The target is a nuclear transport factor 2 family protein from Sphingosinicella, possibly a single domain of it, and the binder is an antibody Fv. Predicted interface scores decide every verdict here, and the structures too are computed rather than measured.

Target sequence: MSDERDDLQAVERAFWFGDAEHYRACLTPGCLMVFPGMGIVGRKQLIAGIEAGPRWSAVSFQDWRRDDPQEGVAIVAYRATATRAGMDAPYRALCGSVHVRDGGRWRLAFHQQSIEG

Starting binder: VH: QVQLVESGGGVVQPGRSLRLSCAASGFTFSDVAMHWVRQAPGKGLEWVAVIGKSGKTKYYTDSVKGRFTISRDNSKNTLYLQMNTLRAEDTAVYYCARWRFDLYSPNLFGLDVWGKGTTVTVSS VL: DIQMTQSPSSLSASVGDRVTITCRASQSIGIHLNWYQQKPGKAPKLLIYAASSLQSGVPSRFSGSGSGTDFTLTISSLQPEDFATYYCQQLDIISSTFGGGTKVEIK

Here is the predicted structure of the unmutated complex.
């Protein structure tokens, strides 16, 4: 089975497309996220929100940067451009995430999206 | 035209069951979350339950947990509320309501479309 | 559970009056607060969502403000069709609570 330890763009993309089951499997227990509408949400509210809300059809990342401030902790920042059915214009956001190693795999501990004005 | 229509209300004895239905038309039912909200005679609004668009995620107010089950059939554009072990305090008009939730929008929407309600009376 | 305390429970006002209704949450809810109008025998109608955003088709005399725990609905110049009961609602994806309502009656 492929080890995801070095491909955080793929890990990040999986959250943009993933369903509630993916989130249940790949979030840390204490995960926090910040979204433009819902604000600060924890794991339970996030999983409910993913199930309740629209799904992305496509996403691309620009200006990707990664810093590992310590072993097993990775910070990523990027610009996302995403589209879905019914949109007149792409969704654009500046994003940040914190991934942590747990059991030989990366789990998402924090994610924020800020709509790019 | 966007419309929600409830049905299945009636008069029943305590301990019995009823199943409410809410028929949706004029929008893509499978794209939205749905709620049940009730209102006892002469009283305010009380939230009952929510179901996510795929039907997998469900949440209930404490007073109905274990007795009520929210469900949906997206192929029939229909929302359901199965109400078991009914009590006198469940007597109310029951409304279904639409929530166009969007996690990525800067604006959270409220319950923007409501049905006319269906009346449930639980009495001996 | 989040408790929503709405005040006053009722008020009497005349056409043209400025009316203010308040809603207080037992803990911070950010801007996750909606306002509804309900007339007798009818379903509630959404007025304000996300604390201050006006629902389409709602007259501009209605406005909402606040964040965190303290929220206000204002009707800047009361009209005859505005005599109704008003409810605030905390709405989160996993739970919701309505305030007790404010009945606005003609003086």
């Amino acid at each position: 089975m492929s080890d995801e330890r070095d491909d955080l763009q793929a890990v990040e993309r999986a959250f943009w497309f993933g369903d509630a089951e993916h989130y249940r499997a790949c979030l840390t227990p204490g995960c926090l996220m910040v979204f433009p509408g819902m604000g600060i949400v924890g794991r339970k509210q996030l999983i409910a929100g993913i199930e309740a809300g629209p799904r992305w059809s496509a996403v691309s990342f620009q200006d990707w940067r990664r810093d590992d401030p310590q072993e097993g902790v990775a910070i990523v920042a990027y610009r996302a451009t995403a589209t879905r059915a019914g949109m007149d214009a792409p969704y654009r956001a500046l994003c940040g995430s914190v991934h942590v190693r747990d059991g030989g795999r990366w789990r998402l501990a924090f994610h924020q999206q800020s709509i790019e004005g | 035209q966007v419309q929600l229509v409830e049905s299945g209300g009636g008069v029943v004895q305590p301990g019995r069951s009823l199943r409410l239905s809410c028929a949706a038309s004029g929008f893509t039912f499978s794209d939205v979350a749905m709620h049940w909200v009730r209102q006892a005679p002469g009283k305010g609004l009380e939230w009952v339950a929510v179901i996510g668009k795929s039907g997998k995620t469900k949440y209930y107010t404490d007073s109905v947990k274990g007795r009520f089950t929210i469900s949906r059939d997206n192929s029939k554009n229909t929302l359901y509320l199965q109400m078991n072990t009914l009590r006198a305090e469940d007597t109310a008009v029951y409304y279904c309501a639409r929530w166009r939730f969007d996690l990525y929008s800067p604006n959270l929407f409220g319950l923007d479309v409501w049905g006319k309600g269906t009346t449930v009376t639980v009495s001996s | 559970d989040i408790q929503m305390t709405q005040s006053p429970s009722s008020l009497s006002a005349s056409v043209g009056d400025r009316v203010t209704i308040t809603c207080r949450a037992s803990q911070s809810i950010g801007i996750h607060l909606n306002w509804y109008q309900q007339k007798p025998g009818k379903a509630p109608k959404l007025l304000i969502y996300a604390a201050s955003s006006l629902q389409s088709g709602v007259p501009s005399r209605f406005s909402g403000s606040g964040s965190g725990t303290d929220f206000t609905l204002t009707i800047s110049s009361l009209q005859p069709e505005d005599f109704a009961t008003y409810y605030c609602q905390q709405l989160d994806i996993i739970s919701s609570t309505f305030g007790g309502g404010t009945k606005v009656e003609i003086k």

The site centres on a target helix running from Lys44 to Ala52. Around it lie loops bearing Phe35 to Met38, Gly53 to Trp56, and Arg84, along with the strand residues Tyr91 and Gln113. Antibody residues are numbered sequentially along each chain and identified as heavy-chain or light-chain; all others belong to the target. Each candidate is compared with the parent sequence, the best design up to that point.

Heavy-chain Ser105, in CDR-H3, makes a backbone-to-backbone hydrogen bond with Gly37. What happens with aspartate in its place?

Prediction: Computed binding goes up, and this candidate becomes the parent sequence. Asp105 only grazes Gly37, while neighbouring heavy-chain Pro106 gains contact with Pro36. The aspartate finds no charged partner, so the benefit may come from how the loop settles.

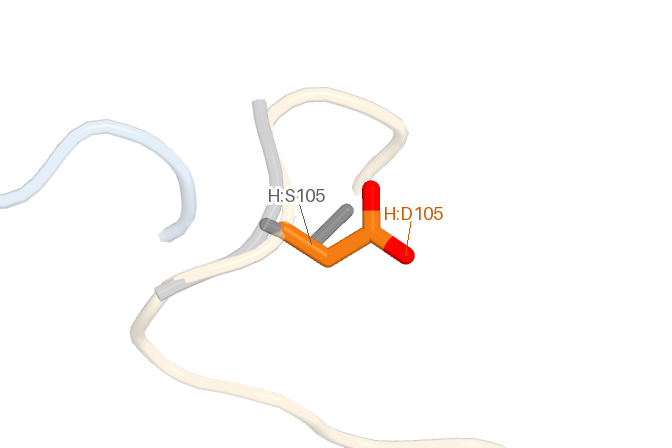
Aspartate in place of heavy-chain Ser105, with no target residue near enough to draw; close-ups show old side chains in gray, new ones in orange and target residues in blue. These views use one predicted model apiece and draw its polar contacts as dashes; only those that persist from model to model count as bonds in the text.

What does lysine do in place of light-chain Ser53, a CDR-L2 residue with no steady hold on the target?

Prediction: Predicted affinity is about the same, so the parent sequence stays. The longer, positively charged side chain finds no lasting partner either.

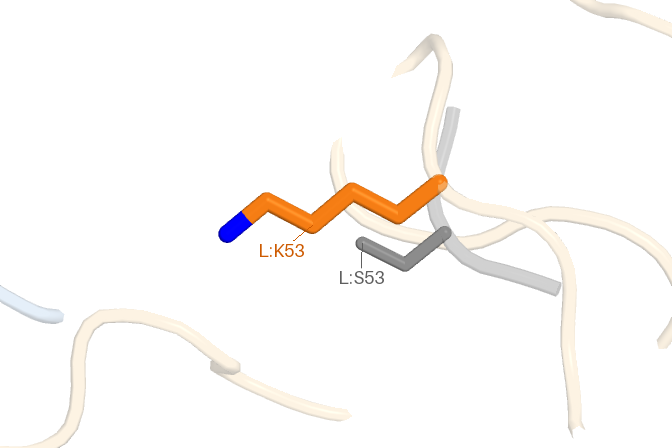
Lysine in place of light-chain Ser53, with no target residue close enough to show.

Heavy-chain Tyr104, in CDR-H3, packs against Phe35, Trp56, Tyr91 and Gln113 and hydrogen-bonds to Arg55 and Trp56. How does serine fare there?

Prediction: The predicted effect is negative, and tyrosine is kept. Serine still touches Trp56 and Tyr91 and hydrogen-bonds to Gln113, but loses Phe35 and the tyrosine's hydrogen bonds. CDR-H2 contacts with Glu51 also rearrange. A small hydroxyl side chain probably cannot fill this largely aromatic pocket as a ring does.

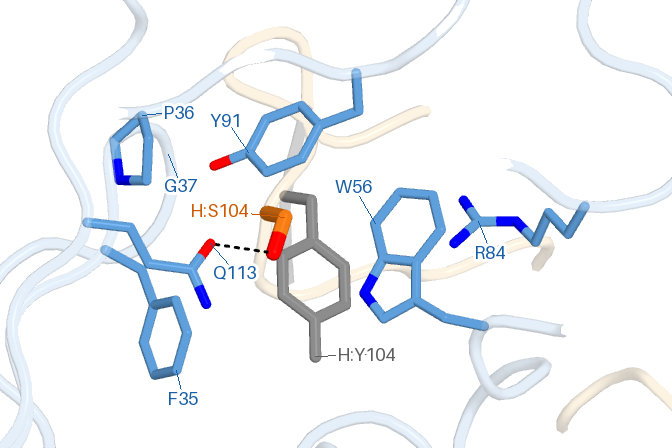
Serine in place of heavy-chain Tyr104, among Phe35, Trp56, Tyr91 and Gln113.

In CDR-H2, heavy-chain Lys56 rests on Glu51; in CDR-H3, heavy-chain Phe101 covers Met38, Gly49, Ala52 and Gly53. What follows from aspartate in place of Lys56 together with leucine in place of Phe101?

Prediction: Predicted affinity falls sharply, and both substitutions are dropped. The binder shifts on the target, and Asp56 hardly reaches Glu51. Leu101 keeps Met38 and Ala52 and forms a backbone hydrogen bond with Gly53, but leaves Gly49. Charge repulsion near Glu51 and the loss of a flat ring against the helix are both plausible causes, and this pair cannot separate them.

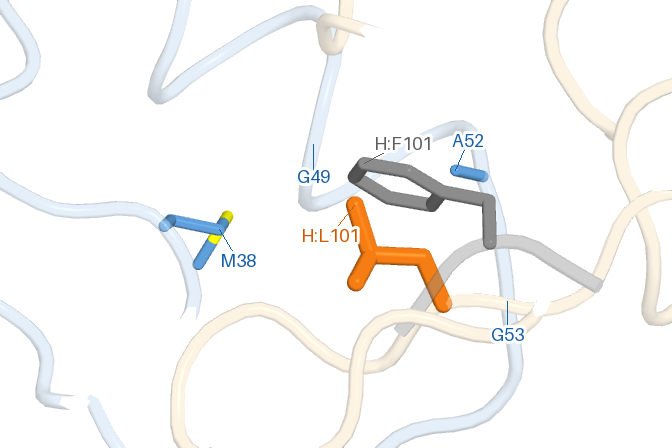
Leucine in place of heavy-chain Phe101, with Met38, Gly49, Ala52 and Gly53.

Heavy-chain Thr57, in CDR-H2, packs against Glu51 and hydrogen-bonds to it, whereas heavy-chain Phe109, in CDR-H3, has no stable target contact. What about valine in place of Thr57 plus asparagine in place of Phe109?

Prediction: The pair is predicted to boost binding, and both substitutions enter the parent sequence. Val57 gives up the hydrogen bond but packs on Ala48 as well as Glu51, and Asn109 stays out of contact. Heavy-chain Lys53 gains a backbone hydrogen bond with Glu51, while heavy-chain Tyr59 loses Ala48. Valine resembles threonine with a methyl for the hydroxyl, which may suit the nonpolar Ala48, though neither substitution can be credited alone.

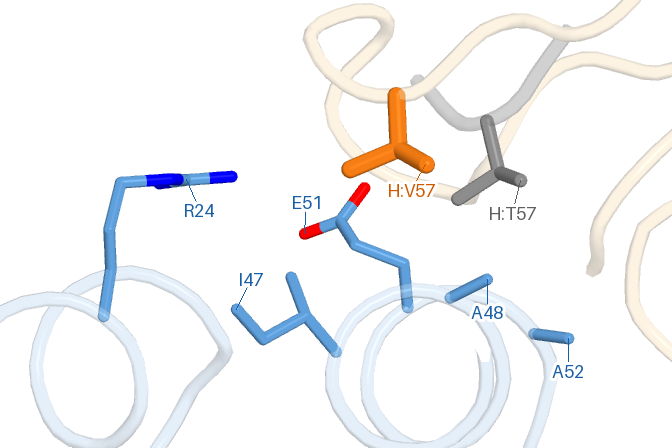
Valine in place of heavy-chain Thr57, near Arg24, Ile47, Ala48, Glu51 and Ala52.

Heavy-chain Trp99, at the base of CDR-H3, now leans on Ala52. How does the design respond to tyrosine in its place?

Prediction: Predicted affinity rises, and Tyr99 is carried forward. It too packs on Ala52. Further along the loop, heavy-chain Leu103 gains a backbone hydrogen bond with Gly37 and heavy-chain Tyr104 one with Trp56, although light-chain His32 loses its bond to Gly37 and heavy-chain Tyr59 leaves Lys44. The smaller ring may let CDR-H3 seat more comfortably.

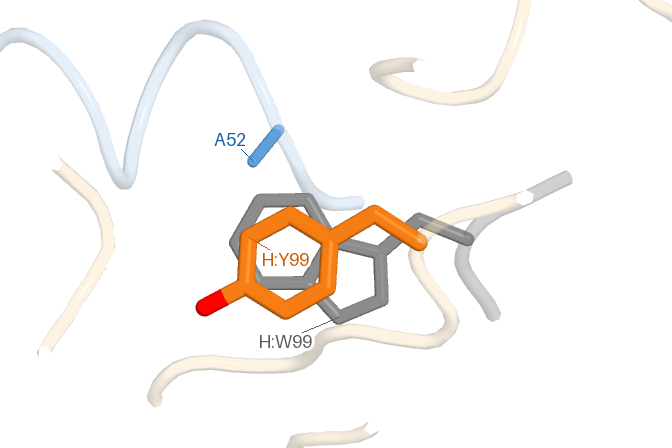
Tyrosine in place of heavy-chain Trp99, beside Ala52.

In this parent sequence, heavy-chain Lys56 only brushes Glu51. What is the effect of arginine in its place?

Prediction: Computed binding holds roughly level, and lysine stays. Arg56 forms a salt bridge with Glu21, but an ion pair at the edge of an interface competes with water, which may explain why it adds so little.

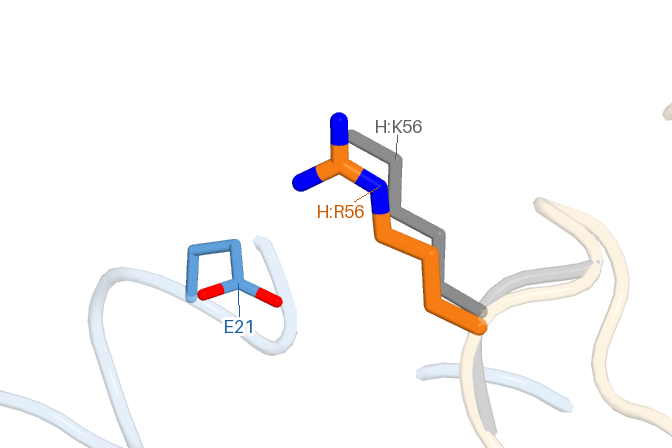
Arginine in place of heavy-chain Lys56, with Glu21.

Heavy-chain Lys53, in CDR-H2, packs on Glu51, hydrogen-bonds to it through the backbone, and also bonds to the backbone of Gly53. Heavy-chain Phe101 lies over Met38, Gly49 and Ala52. What comes of tyrosine in place of Lys53 with isoleucine in place of Phe101?

Prediction: Computed binding goes down steeply, and the candidate is set aside. The complex cannot be modelled with confidence, so its contacts are unknown. Tyrosine may be unable to copy lysine's bonding at the end of the helix, or branched isoleucine may fit poorly where the ring lay. Either or both could be responsible.

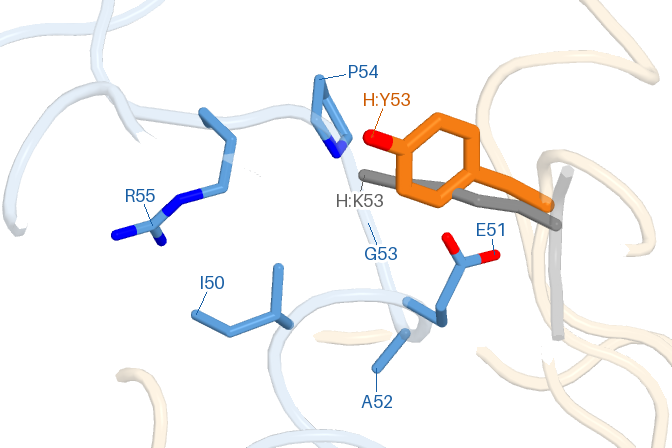
Tyrosine in place of heavy-chain Lys53, with the target stretch from Ile50 to Arg55.

Heavy-chain Asp31, in CDR-H1, makes glancing contact with Ala52. What happens with serine in its place?

Prediction: The predicted effect is neutral, and aspartate remains. Serine touches Ala52 just as lightly, so the charge here seems to matter little.

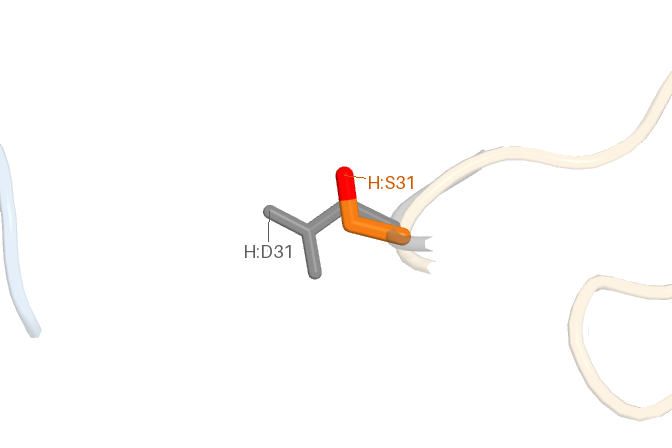
Serine in place of heavy-chain Asp31, with no target residue within drawing range.

Light-chain Ser53 still has no steady target contact. How does lysine in its place fare in the current parent sequence?

Prediction: Predicted affinity again scarcely moves, and serine stays. Heavy-chain Tyr59 picks up Lys44, but the new lysine itself remains unengaged.

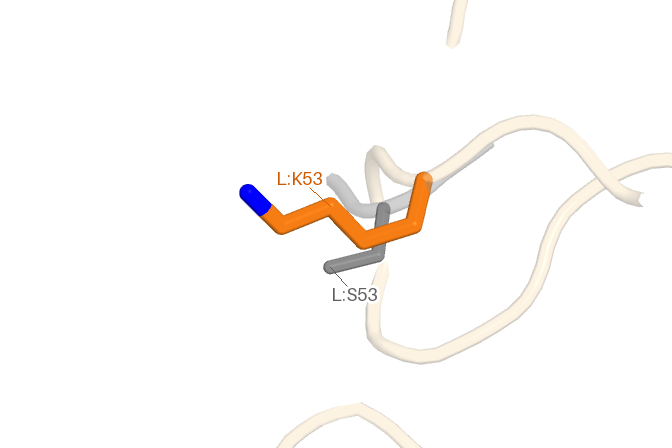
Lysine in place of light-chain Ser53, with no target residue nearby to draw.

Heavy-chain Arg100 belongs to CDR-H3 but makes no consistent contact with the target. What does isoleucine do in its place?

Prediction: Computed binding is essentially unchanged, so the substitution is not kept. Isoleucine is equally uninvolved, although light-chain His32 regains its hydrogen bond to Gly37. Even within this central loop, a side chain that misses the target can apparently tolerate very different chemistry.

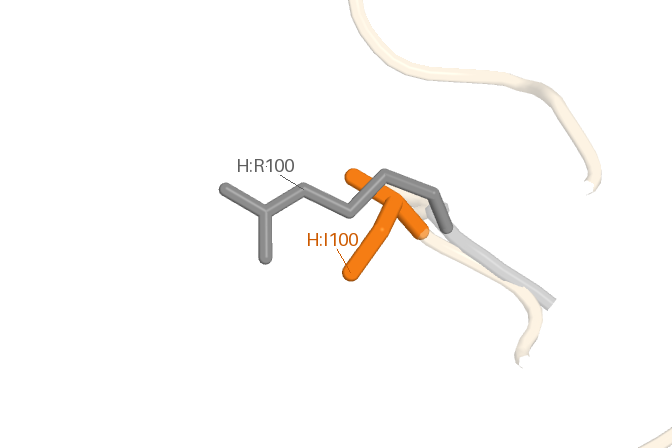
Isoleucine in place of heavy-chain Arg100, with no target residue close enough to appear.

What results from valine in place of light-chain Ile29, a CDR-L1 residue without lasting target contact?

Prediction: Predicted affinity stays about level, and the parent sequence stands. Valine is out of contact too, and trimming a single carbon probably leaves the loop much as it was.

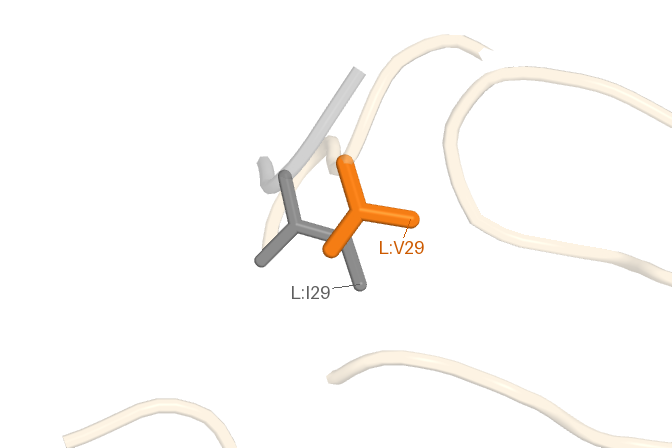
Valine in place of light-chain Ile29, with no target residue near enough to include.

Light-chain Asp92, in CDR-L3, skims Met38 and Gln45. What happens with glycine in its place?

Prediction: The predicted effect is negligible, and aspartate is retained. Glycine has no steady contact, light-chain His32 loses its hydrogen bond to Met38, and light-chain Ile94 leaves Lys44. These peripheral contacts appear to contribute little.

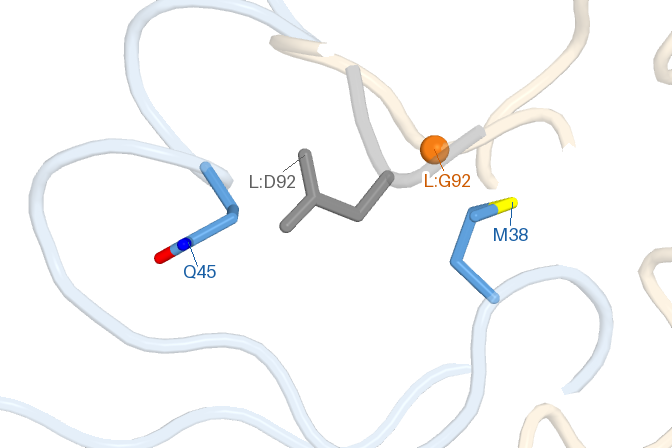
Glycine in place of light-chain Asp92, near Met38 and Gln45.

Heavy-chain Gly110, late in CDR-H3, does not steadily touch the target. How does tyrosine fare in its place?

Prediction: Computed binding is much the same, and glycine stays. The added ring finds no target partner, while light-chain His32 trades its backbone partner from Met38 to Gly37.

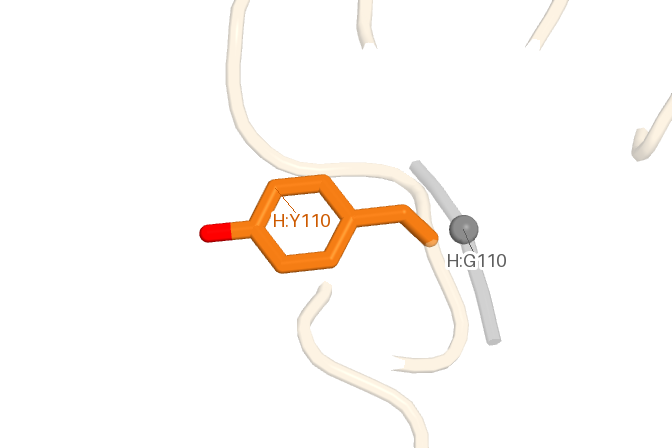
Tyrosine in place of heavy-chain Gly110, with no target residue in range.

Light-chain His32, in CDR-L1, packs on Met38 and hydrogen-bonds to its backbone, and light-chain Asp92 lightly touches Met38 and Gln45. What follows from phenylalanine in place of His32 combined with glycine in place of Asp92?

Prediction: Predicted affinity is comparable, and neither substitution is adopted. Phe32 packs on Gly37 and Met38, Gly92 makes no stable contact, and heavy-chain Leu103 loses its bond to Gly37. Since the glycine alone is also neutral, ring packing seems an adequate substitute for histidine's hydrogen bond.

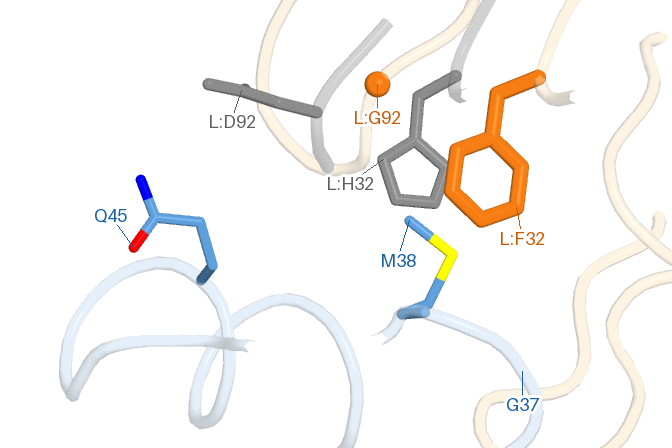
Phenylalanine in place of light-chain His32 and glycine in place of light-chain Asp92, with Gly37, Met38 and Gln45.

Heavy-chain Ala33, in CDR-H1, sits against Ala52, and heavy-chain Ser54, in CDR-H2, hydrogen-bonds to Glu51 through both side chain and backbone. What about leucine in place of Ala33 and isoleucine in place of Ser54?

Prediction: The pair is predicted to diminish binding greatly and is not kept. Leu33 still packs on Ala52, but Ile54 loses the bonds to Glu51 and only grazes Ala52. Heavy-chain Lys53 also slips from Glu51 toward Ala52 and Gly53. Losing the serine hydroxyl, crowding the helix with leucine, or both may undo the grip on Glu51.

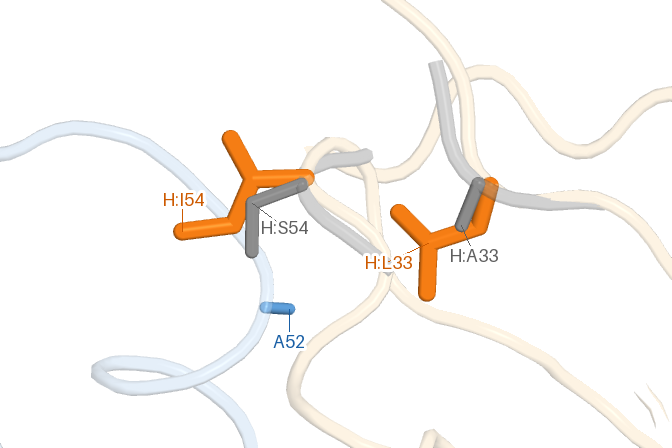
Leucine in place of heavy-chain Ala33 and isoleucine in place of heavy-chain Ser54, near Ala52, with the old binder laid onto the new pose.

Heavy-chain Leu103, in CDR-H3, packs on Phe35 and Met38 and pairs its backbone with Gly37 and Met38. What is the effect of glycine in its place?

Prediction: Predicted affinity is far lower, and leucine stays. The binder changes position, Gly103 instead makes a backbone hydrogen bond to Arg84, and heavy-chain Phe101 comes off Met38 and Gly49. Glycine removes a hydrophobic side chain and adds flexibility, so leucine probably both fills this patch and steadies the loop.

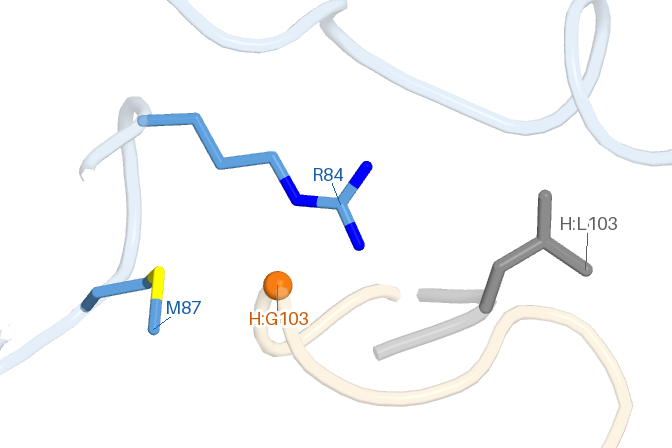
Glycine in place of heavy-chain Leu103, with Arg84 and Met87, and the old binder overlaid on the new pose.

The best design overall carries four heavy-chain substitutions: valine in place of Thr57, tyrosine in place of Trp99, aspartate in place of Ser105 and asparagine in place of Phe109. Its predicted affinity is far higher than that of the starting binder, and its interface is modelled with confidence.

Final binder: VH: QVQLVESGGGVVQPGRSLRLSCAASGFTFSDVAMHWVRQAPGKGLEWVAVIGKSGKVKYYTDSVKGRFTISRDNSKNTLYLQMNTLRAEDTAVYYCARYRFDLYDPNLNGLDVWGKGTTVTVSS VL: DIQMTQSPSSLSASVGDRVTITCRASQSIGIHLNWYQQKPGKAPKLLIYAASSLQSGVPSRFSGSGSGTDFTLTISSLQPEDFATYYCQQLDIISSTFGGGTKVEIK

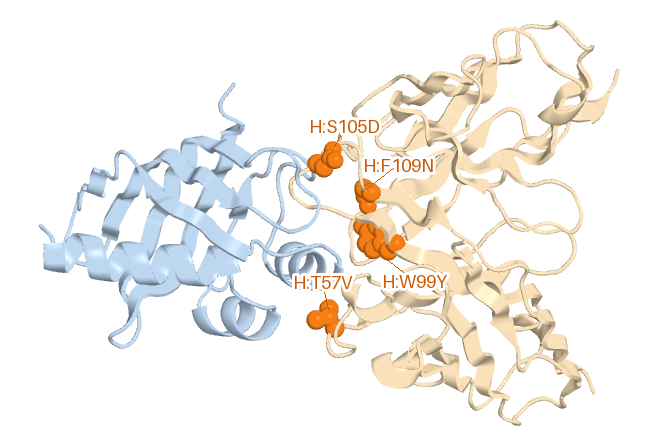
The whole final complex, with the target in pale blue, the binder in pale orange and side chains that differ from the start as orange spheres.

The predictions favor an interface carried by CDR-H3, with hydrophobic leucine at heavy-chain 103 against Phe35 and Met38 and tyrosine at heavy-chain 104 in the pocket lined by Phe35, Trp56, Tyr91 and Gln113. They prefer tyrosine to tryptophan at heavy-chain 99 and aspartate to serine at heavy-chain 105. Along the helix, they favor keeping heavy-chain Phe101 as a flat cover, Ala33 small, and Lys53 and Ser54 available to hydrogen-bond around Glu51, and they favor Val57 near Ala48 together with Asn109. All of those preferences come from paired substitutions, so each is less certain individually.

Heavy-chain Asp102 pairs with Arg84 and light-chain Ile93 and Ile94 rest on the helix in the model, but none is tested by substitution. Added charge or bulk at the periphery brings no clear predicted gain. The changes to avoid are those that strip heavy-chain 103 or 104 of its large side chain and, more tentatively, those that replace the Phe101 ring or disturb the hydrogen bonds around Glu51.